The target is an extracellular protein from Coccomyxa viridis, or possibly one domain of it: MIFFVFATLALTSAVDARCHVDIAIGQAWEDPGTNTTHRALHLALRNFDEADVEVPYDVAMENDAWQDISDAWNFNETLFARGMAVGTVVAPWANLEAGGQNIVEVGCIVKTANVTDGDVVPKYVNVDGEDCDGNITYLSL

The starting nanobody is: QVQLVESGGGLVQAGGSLRLSCAASGFTYPIIFTYWYRQAPGKEREWVAAISGRTGGTEYADSVKGRFTISRDNAKNTVYLQMNSLKPEDTAVYYCYVHSKRHYWGQGTQVTVSA

Modelled complex:
Amino acid sequence: MIFFVFATLALTSAVDARCHVDIAIGQAWEDPGTNTTHRALHLALRNFDEADVEVPYDVAMENDAWQDISDAWNFNETLFARGMAVGTVVAPWANLEAGGQNIVEVGCIVKTANVTDGDVVPKYVNVDGEDCDGNITYLSL
Amino acid sequence: QVQLVESGGGLVQAGGSLRLSCAASGFTYPIIFTYWYRQAPGKEREWVAAISGRTGGTEYADSVKGRFTISRDNAKNTVYLQMNSLKPEDTAVYYCYVHSKRHYWGQGTQVTVSA
């Protein structure tokens, strides 16, 4: 029993490791007029596939606690529908080089209704049609 | 060849109902989000509803909440917008908008609600 479970986990892990994202969250501030919390959301994107991901490409994210996203940097916010967000990376220097050779950093301000830090982190990150796995981690700055 | 085909628009009296469809074909990557937008003459395009292909979660603009329902039929790769209790201010061209690997707009379908 144990031996078969271990082998299965190893194979699944290898197949899923094509896109990785490291997530950092800035300090919170509140808007007393609207009772909303603002946090900077920073994503460090890497591509471990064998082919480059060339601009333009979309970054799609979801968290149902998000009320708004604003002030994006290094990608253009294309659409926001209350927790469903898409940004497009277009800068000519921002290709994601194959094999994890570089990092592309993008970010935005996320607005929530005074919820916990865990409600700021996207539930998933999809880059160029591929879900990012593995290193989606909560880091408070 | 990616295609989005909207249908179901038309003329309806206030208080009536319509069901819009957005049939997607030719996608090689999973559809992440599908949105309905609308645009009335002389106004900017506005978001109406969204559904997540990943979670099944739905969101609505305040102006349509409780009257409109977005849903998905995975077997037909089609997203629907059921519009009930229609009002003259719902008159617009309705657009399907899909995010997958890239983003795609439909051509639009006209909805006209008469008093």

The site is a set of target strands carrying hydrophobic Leu79, Ala81, Met84 and Val86, bordered by acidic Asp58, Glu62 and Asp128 and by basic Arg82. Numbering runs sequentially along each chain rather than by an antibody scheme. Mutated residues are always the binder's, and their contact partners the target's. All structures and outcomes here are computed from the modelled interface, not measured.

The first design combines Tyr29Asp, Tyr35Ala and Glu59Trp. Tyr29 lies against target Gly129, Tyr35 against Leu79 and Ala81, and Glu59 against Arg82 and Met84. Predicted affinity falls sharply. No reliable pose emerges, so the cause is unclear, and the start remains the running best.

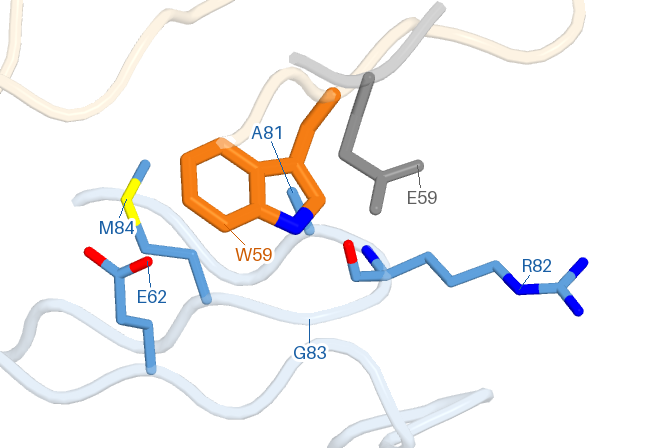
Glu59Trp near target Arg82 and Met84, with the old side chain gray, the new one orange and target residues blue. Only one of the repeated predictions is pictured each time, with dashes for its possible hydrogen bonds; only those that persist from model to model count as bonds in the text.

Tyr29Lys alone replaces the CDR1 ring beside target Gly129. It is predicted to improve binding and becomes the running best. Lysine forms a salt bridge with Asp128, suggesting that this acidic loop favors a positive charge.

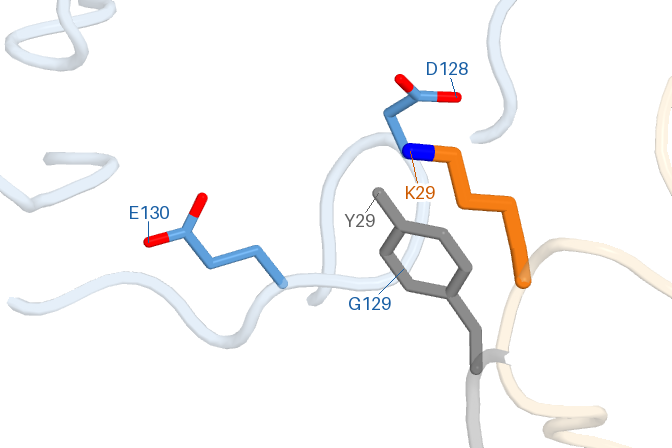
Tyr29Lys with target Asp128, Gly129 and Glu130.

Lys29Ile changes the residue now paired with target Asp128. The predicted effect is negative. Isoleucine only grazes Gly129 and cannot form the salt bridge, which supports charge as the reason to keep lysine.

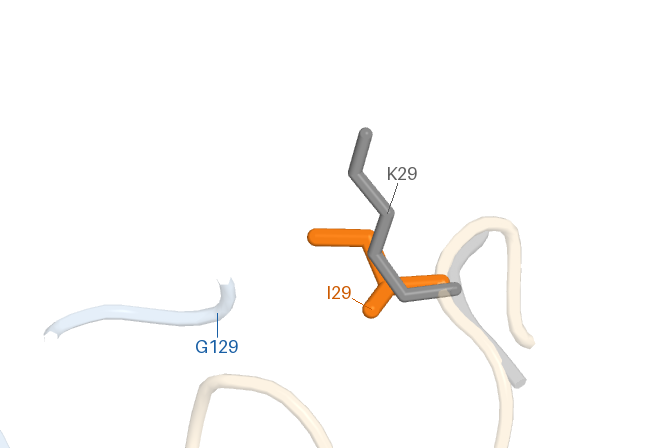
Lys29Ile beside target Gly129, with the old binder laid onto the new pose.

Next come Phe33Val, Tyr35Gly, Ile51Trp and Lys101Trp. Phe33 covers target Ala60, Glu62 and Met84 through Val86; Tyr35 meets Leu79 and Ala81; Ile51 brushes Met84; Lys101 pairs with Asp128. This design is expected to be a much weaker binder. Its pose is uncertain, though giving up both aromatic rings and a charge is plausibly costly.

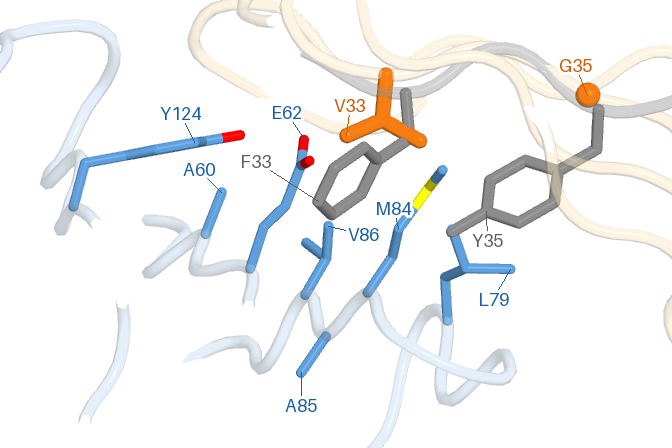
Phe33Val and Tyr35Gly near target Ala60, Leu79, Met84 and Val86.

Ile32Phe, Phe33Leu, Glu59Met and Lys101Arg alter residues touching, respectively, target Ala60, the Met84 patch, Arg82 and Asp128. Together they are predicted to weaken binding greatly. The pose shifts: Leu33 keeps only Met84, and Arg101 pairs with Asp49 and Glu130 but approaches the like-charged Arg18. Phe32 and Met59 gain contacts, apparently too little to compensate.

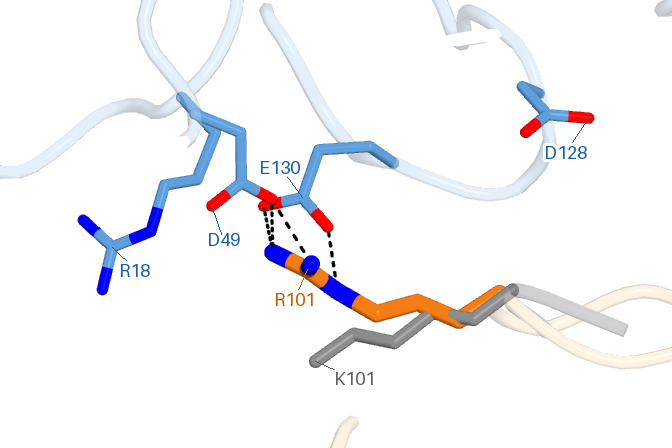
Lys101Arg with target Arg18, Asp49, Asp128 and Glu130, the old binder laid onto the new pose.

Another design carries Phe33Tyr, Thr55Pro and Thr58Ser. Phe33 sits on the target's hydrophobic patch, Thr55 hydrogen bonds to Glu62, and Thr58 skims Met84. Predicted affinity drops steeply. Tyr33 hydrogen bonds to Glu62 and the Met61 backbone but leaves Ala85 and Val86, while Pro55 loses steady contact and binder Lys101 loses its salt bridge. Any of these losses could contribute.

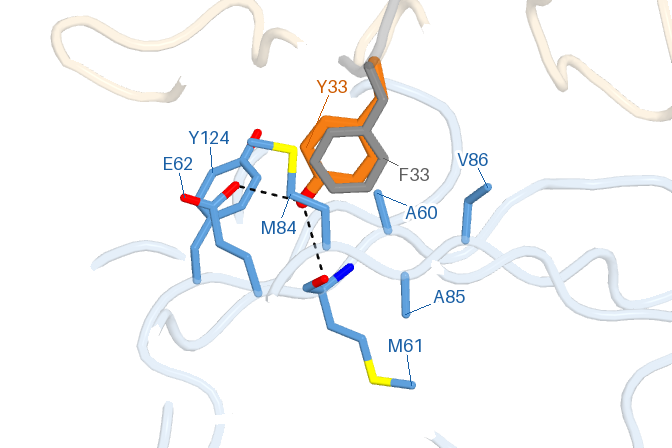
Phe33Tyr among target Met61, Glu62, Met84 and Val86.

Lys101Asp reverses a CDR3 charge that pairs with target Asp128, at a residue also touching Pro56 and Asp58. It is predicted to impair binding severely. Aspartate hardly reaches the target, and binder Lys29 loses its salt bridge too. Repulsion from the acidic loop is the likely cause.

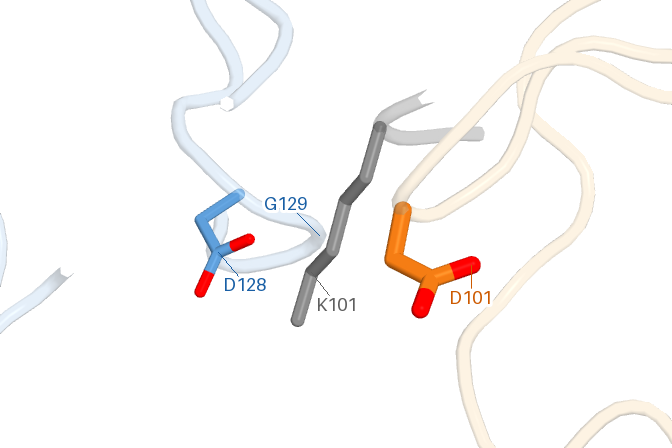
Lys101Asp beside target Asp128 and Gly129, with the old binder laid onto the new pose.

Gly53Phe, Thr55Ser, Gly57Arg and His103Ser arrive together. Gly53 has no steady partner, Thr55 bonds to target Glu62, Gly57 lies loosely near Glu62 and Met84, and His103 touches Glu77. Predicted affinity rises, making this the running best. Arg57 forms a salt bridge with Glu62, contacts Asp64 and Met84, and hydrogen bonds to the Arg82 backbone. Ser55 keeps its bond, while Phe53 and Ser103 make little or no contact. Arginine is a plausible contributor, but its effect is not isolated.

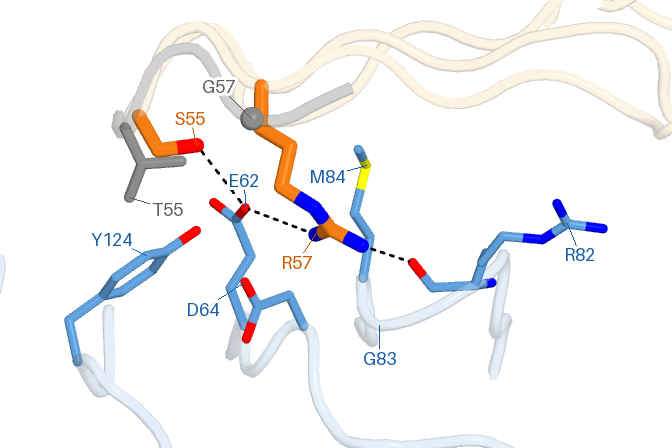
Gly57Arg and Thr55Ser with target Glu62, Asp64, Arg82 and Met84.

Lys29Tyr, Ile32Tyr, Arg54Asn and Ser55Glu follow. Lys29 and Arg54 pair with target Asp128 and Asp131, Ile32 touches Ala60, and Ser55 bonds to Glu62. The predicted effect is strongly negative. Tyr29 hydrogen bonds to Asp128, Tyr32 to Asn126 and Asn54 to Tyr124, while Glu55 disengages. These bonds probably cannot offset removing positive charges and adding a negative one against an acidic surface.

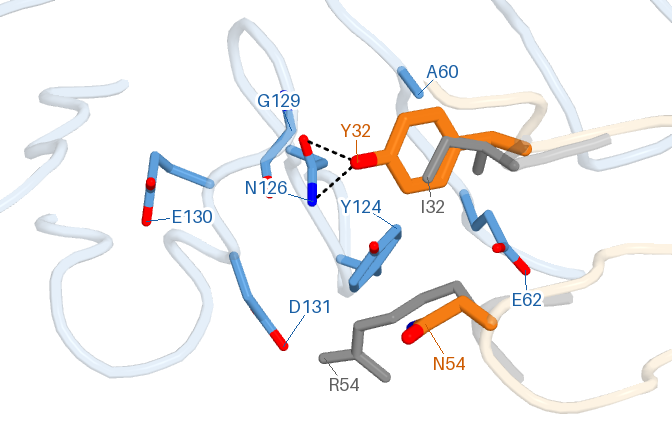
Ile32Tyr and Arg54Asn near target Tyr124, Asn126, Gly129 and Asp131.

The next mutations are Thr34Ser, Ser55Asn and His99Tyr. Thr34 has no steady partner, Ser55 bonds to target Glu62, and His99 touches Glu77, Val86 and Thr88. The combination is predicted to strengthen binding and becomes the running best. Tyr99 lies across Asp58, Ala60 and Val86 and hydrogen bonds to Asn126 and the Gly129 backbone. Asn55 retains Glu62, Ser34 stays out of contact, and binder Lys29 switches to Glu130. Tyrosine may help by spanning strands and loop, though it is not tested alone.

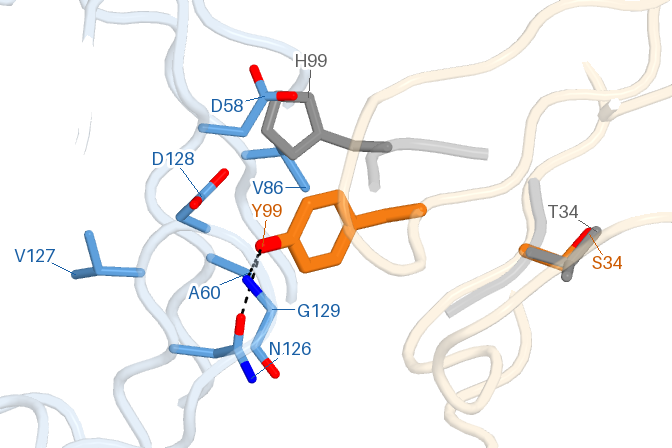
His99Tyr and Thr34Ser, showing target Asp58, Val86, Asn126 and Gly129, with the old binder laid onto the new pose.

Tyr35Arg, Asn55Ala and Ser103Met change residues that now hydrogen bond to the target's Met84 backbone, Glu62 and Asp58, respectively. A far weaker binder is expected. Arg35 preserves tyrosine's contacts but puts charge on a hydrophobic patch. Ala55 loses its bond, and Met103 trades its side-chain bond for contact with Leu79 and Val86. Both the misplaced charge and the lost bonds may matter.

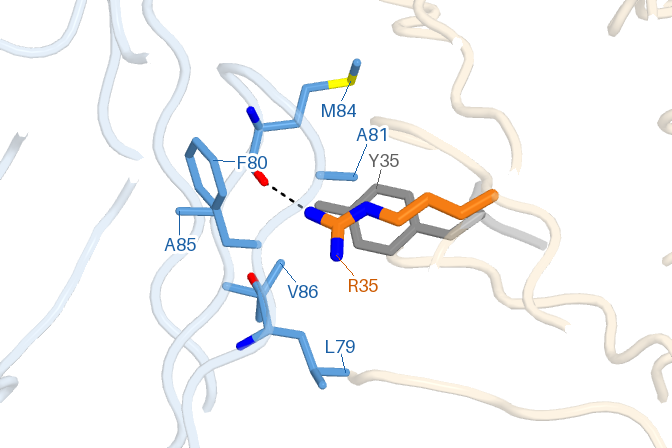
Tyr35Arg near target Leu79, Ala81 and Met84.

Lys29Tyr, Ile32Lys, Tyr35Met and Tyr99Lys are then combined. The old residues engage target Glu130, Tyr124, Ala81 and Met84, and the stretch from Val86 across to Asn126, respectively. Predicted affinity falls a long way. Lys32 gains a salt bridge with Asp131, but Tyr29 disengages, Met35 keeps only Ala81, and Lys99 loses Val86 and the hydrogen bonds. Added positive charge seems no substitute for well-fitted rings.

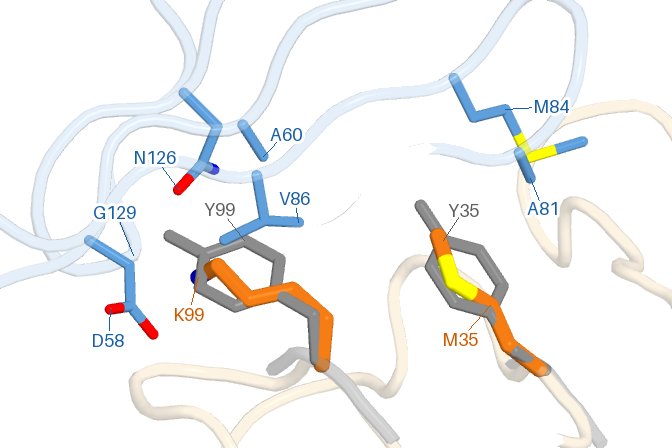
Tyr99Lys and Tyr35Met with target Asp58, Ala81, Met84, Val86 and Asn126.

In CDR3, Tyr97Lys, Lys101Arg and Ser103Thr replace residues contacting target Leu79, Asp128 and Asp58, respectively. They are predicted to impair binding. Each keeps its main partner, so the contacts explain little, although Arg101 lacks lysine's bond to the Asp128 backbone and charged Lys97 may suit leucine poorly.

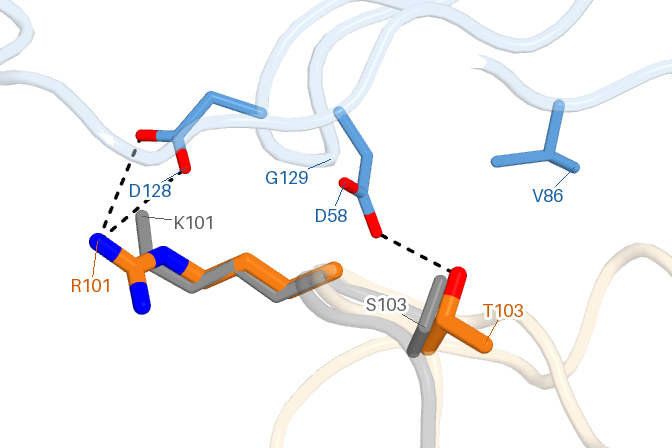
Lys101Arg and Ser103Thr with target Asp58, Asp128 and Gly129.

Phe33Tyr returns with Ser100Ile and Arg102Thr. Phe33 covers target Ala60 through Glu62, Met84 and Val86; Ser100 brushes Asn126 and Gly129; Arg102 pairs with Asp128. The predicted effect is large and negative. Without a dependable pose, the added hydroxyl, the added bulk and the removed charge all remain suspects.

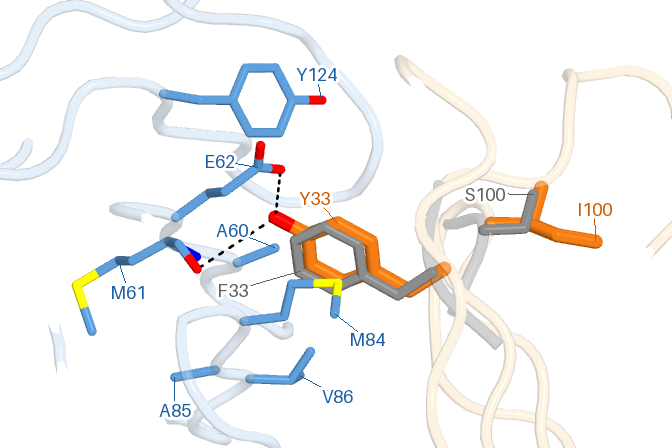
Phe33Tyr and Ser100Ile, showing target Ala60, Glu62, Met84 and Val86.

Lys29Tyr, Tyr35Asn and Arg102Tyr replace the partners of target Glu130, of Ala81 and Met84, and of Asp128. The design is predicted to weaken binding markedly. Tyr29 rests on Gly129, while Asn35 and Tyr102 scarcely reach the target. The loss probably reflects both the missing salt bridges and the uncovered hydrophobic patch.

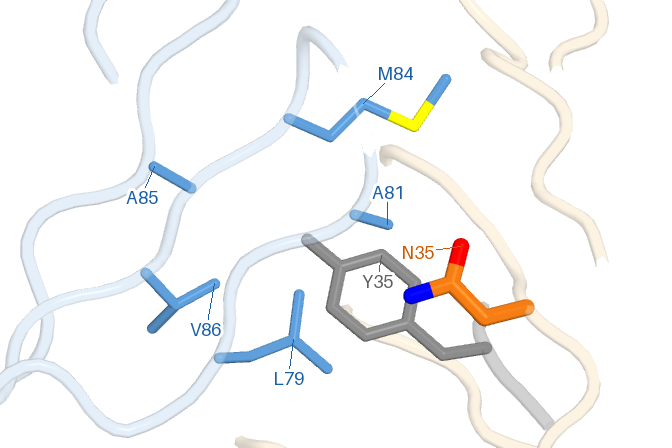
Tyr35Asn near target Leu79, Ala81 and Met84.

The best design overall carries Tyr29Lys, Thr34Ser, Gly53Phe, Thr55Asn, Gly57Arg, His99Tyr and His103Ser. It has a confidently modelled interface and is expected to be a much stronger binder than the start: QVQLVESGGGLVQAGGSLRLSCAASGFTKPIIFSYWYRQAPGKEREWVAAISFRNGRTEYADSVKGRFTISRDNAKNTVYLQMNSLKPEDTAVYYCYVYSKRSYWGQGTQVTVSA

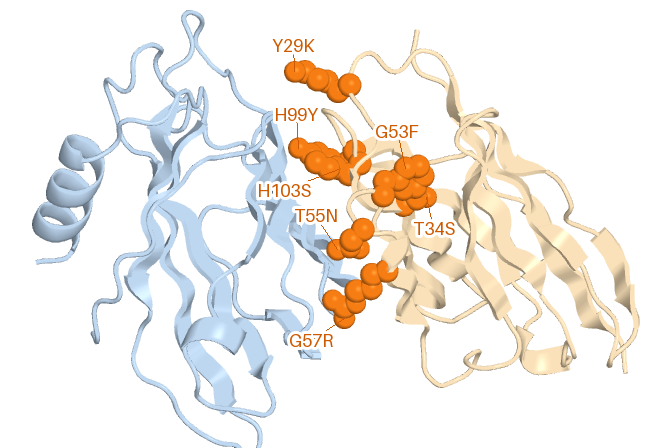
The final complex, with the target pale blue, the binder pale orange and side chains that differ from the start as orange spheres.

For this target, the predictions favor an aromatic center with positive charges facing the acidic edges. Binder Phe33, Tyr35, Tyr97 and Tyr99 cover target Ala60, Leu79, Ala81, Met84 and Val86, with Tyr99 also bonding to Asn126. Binder Lys29, Lys101 and Arg102 meet target Asp128 and Glu130, while Arg54 and Arg57 face Glu62 and Asp64. Small hydrogen-bonding side chains suit binder positions 52 and 55, opposite target Glu62, and 103, opposite Asp58. Acidic binder Asp62 complements target Arg82.

The predictions disfavor losing the positive charge at binder position 29 or reversing it at 101, the only positions tested alone. Every design replacing Phe33 or Tyr35, even with a similar residue, is also predicted to bind much more weakly. Those changes always come with others, so keeping both rings is a sensible default rather than a proven requirement.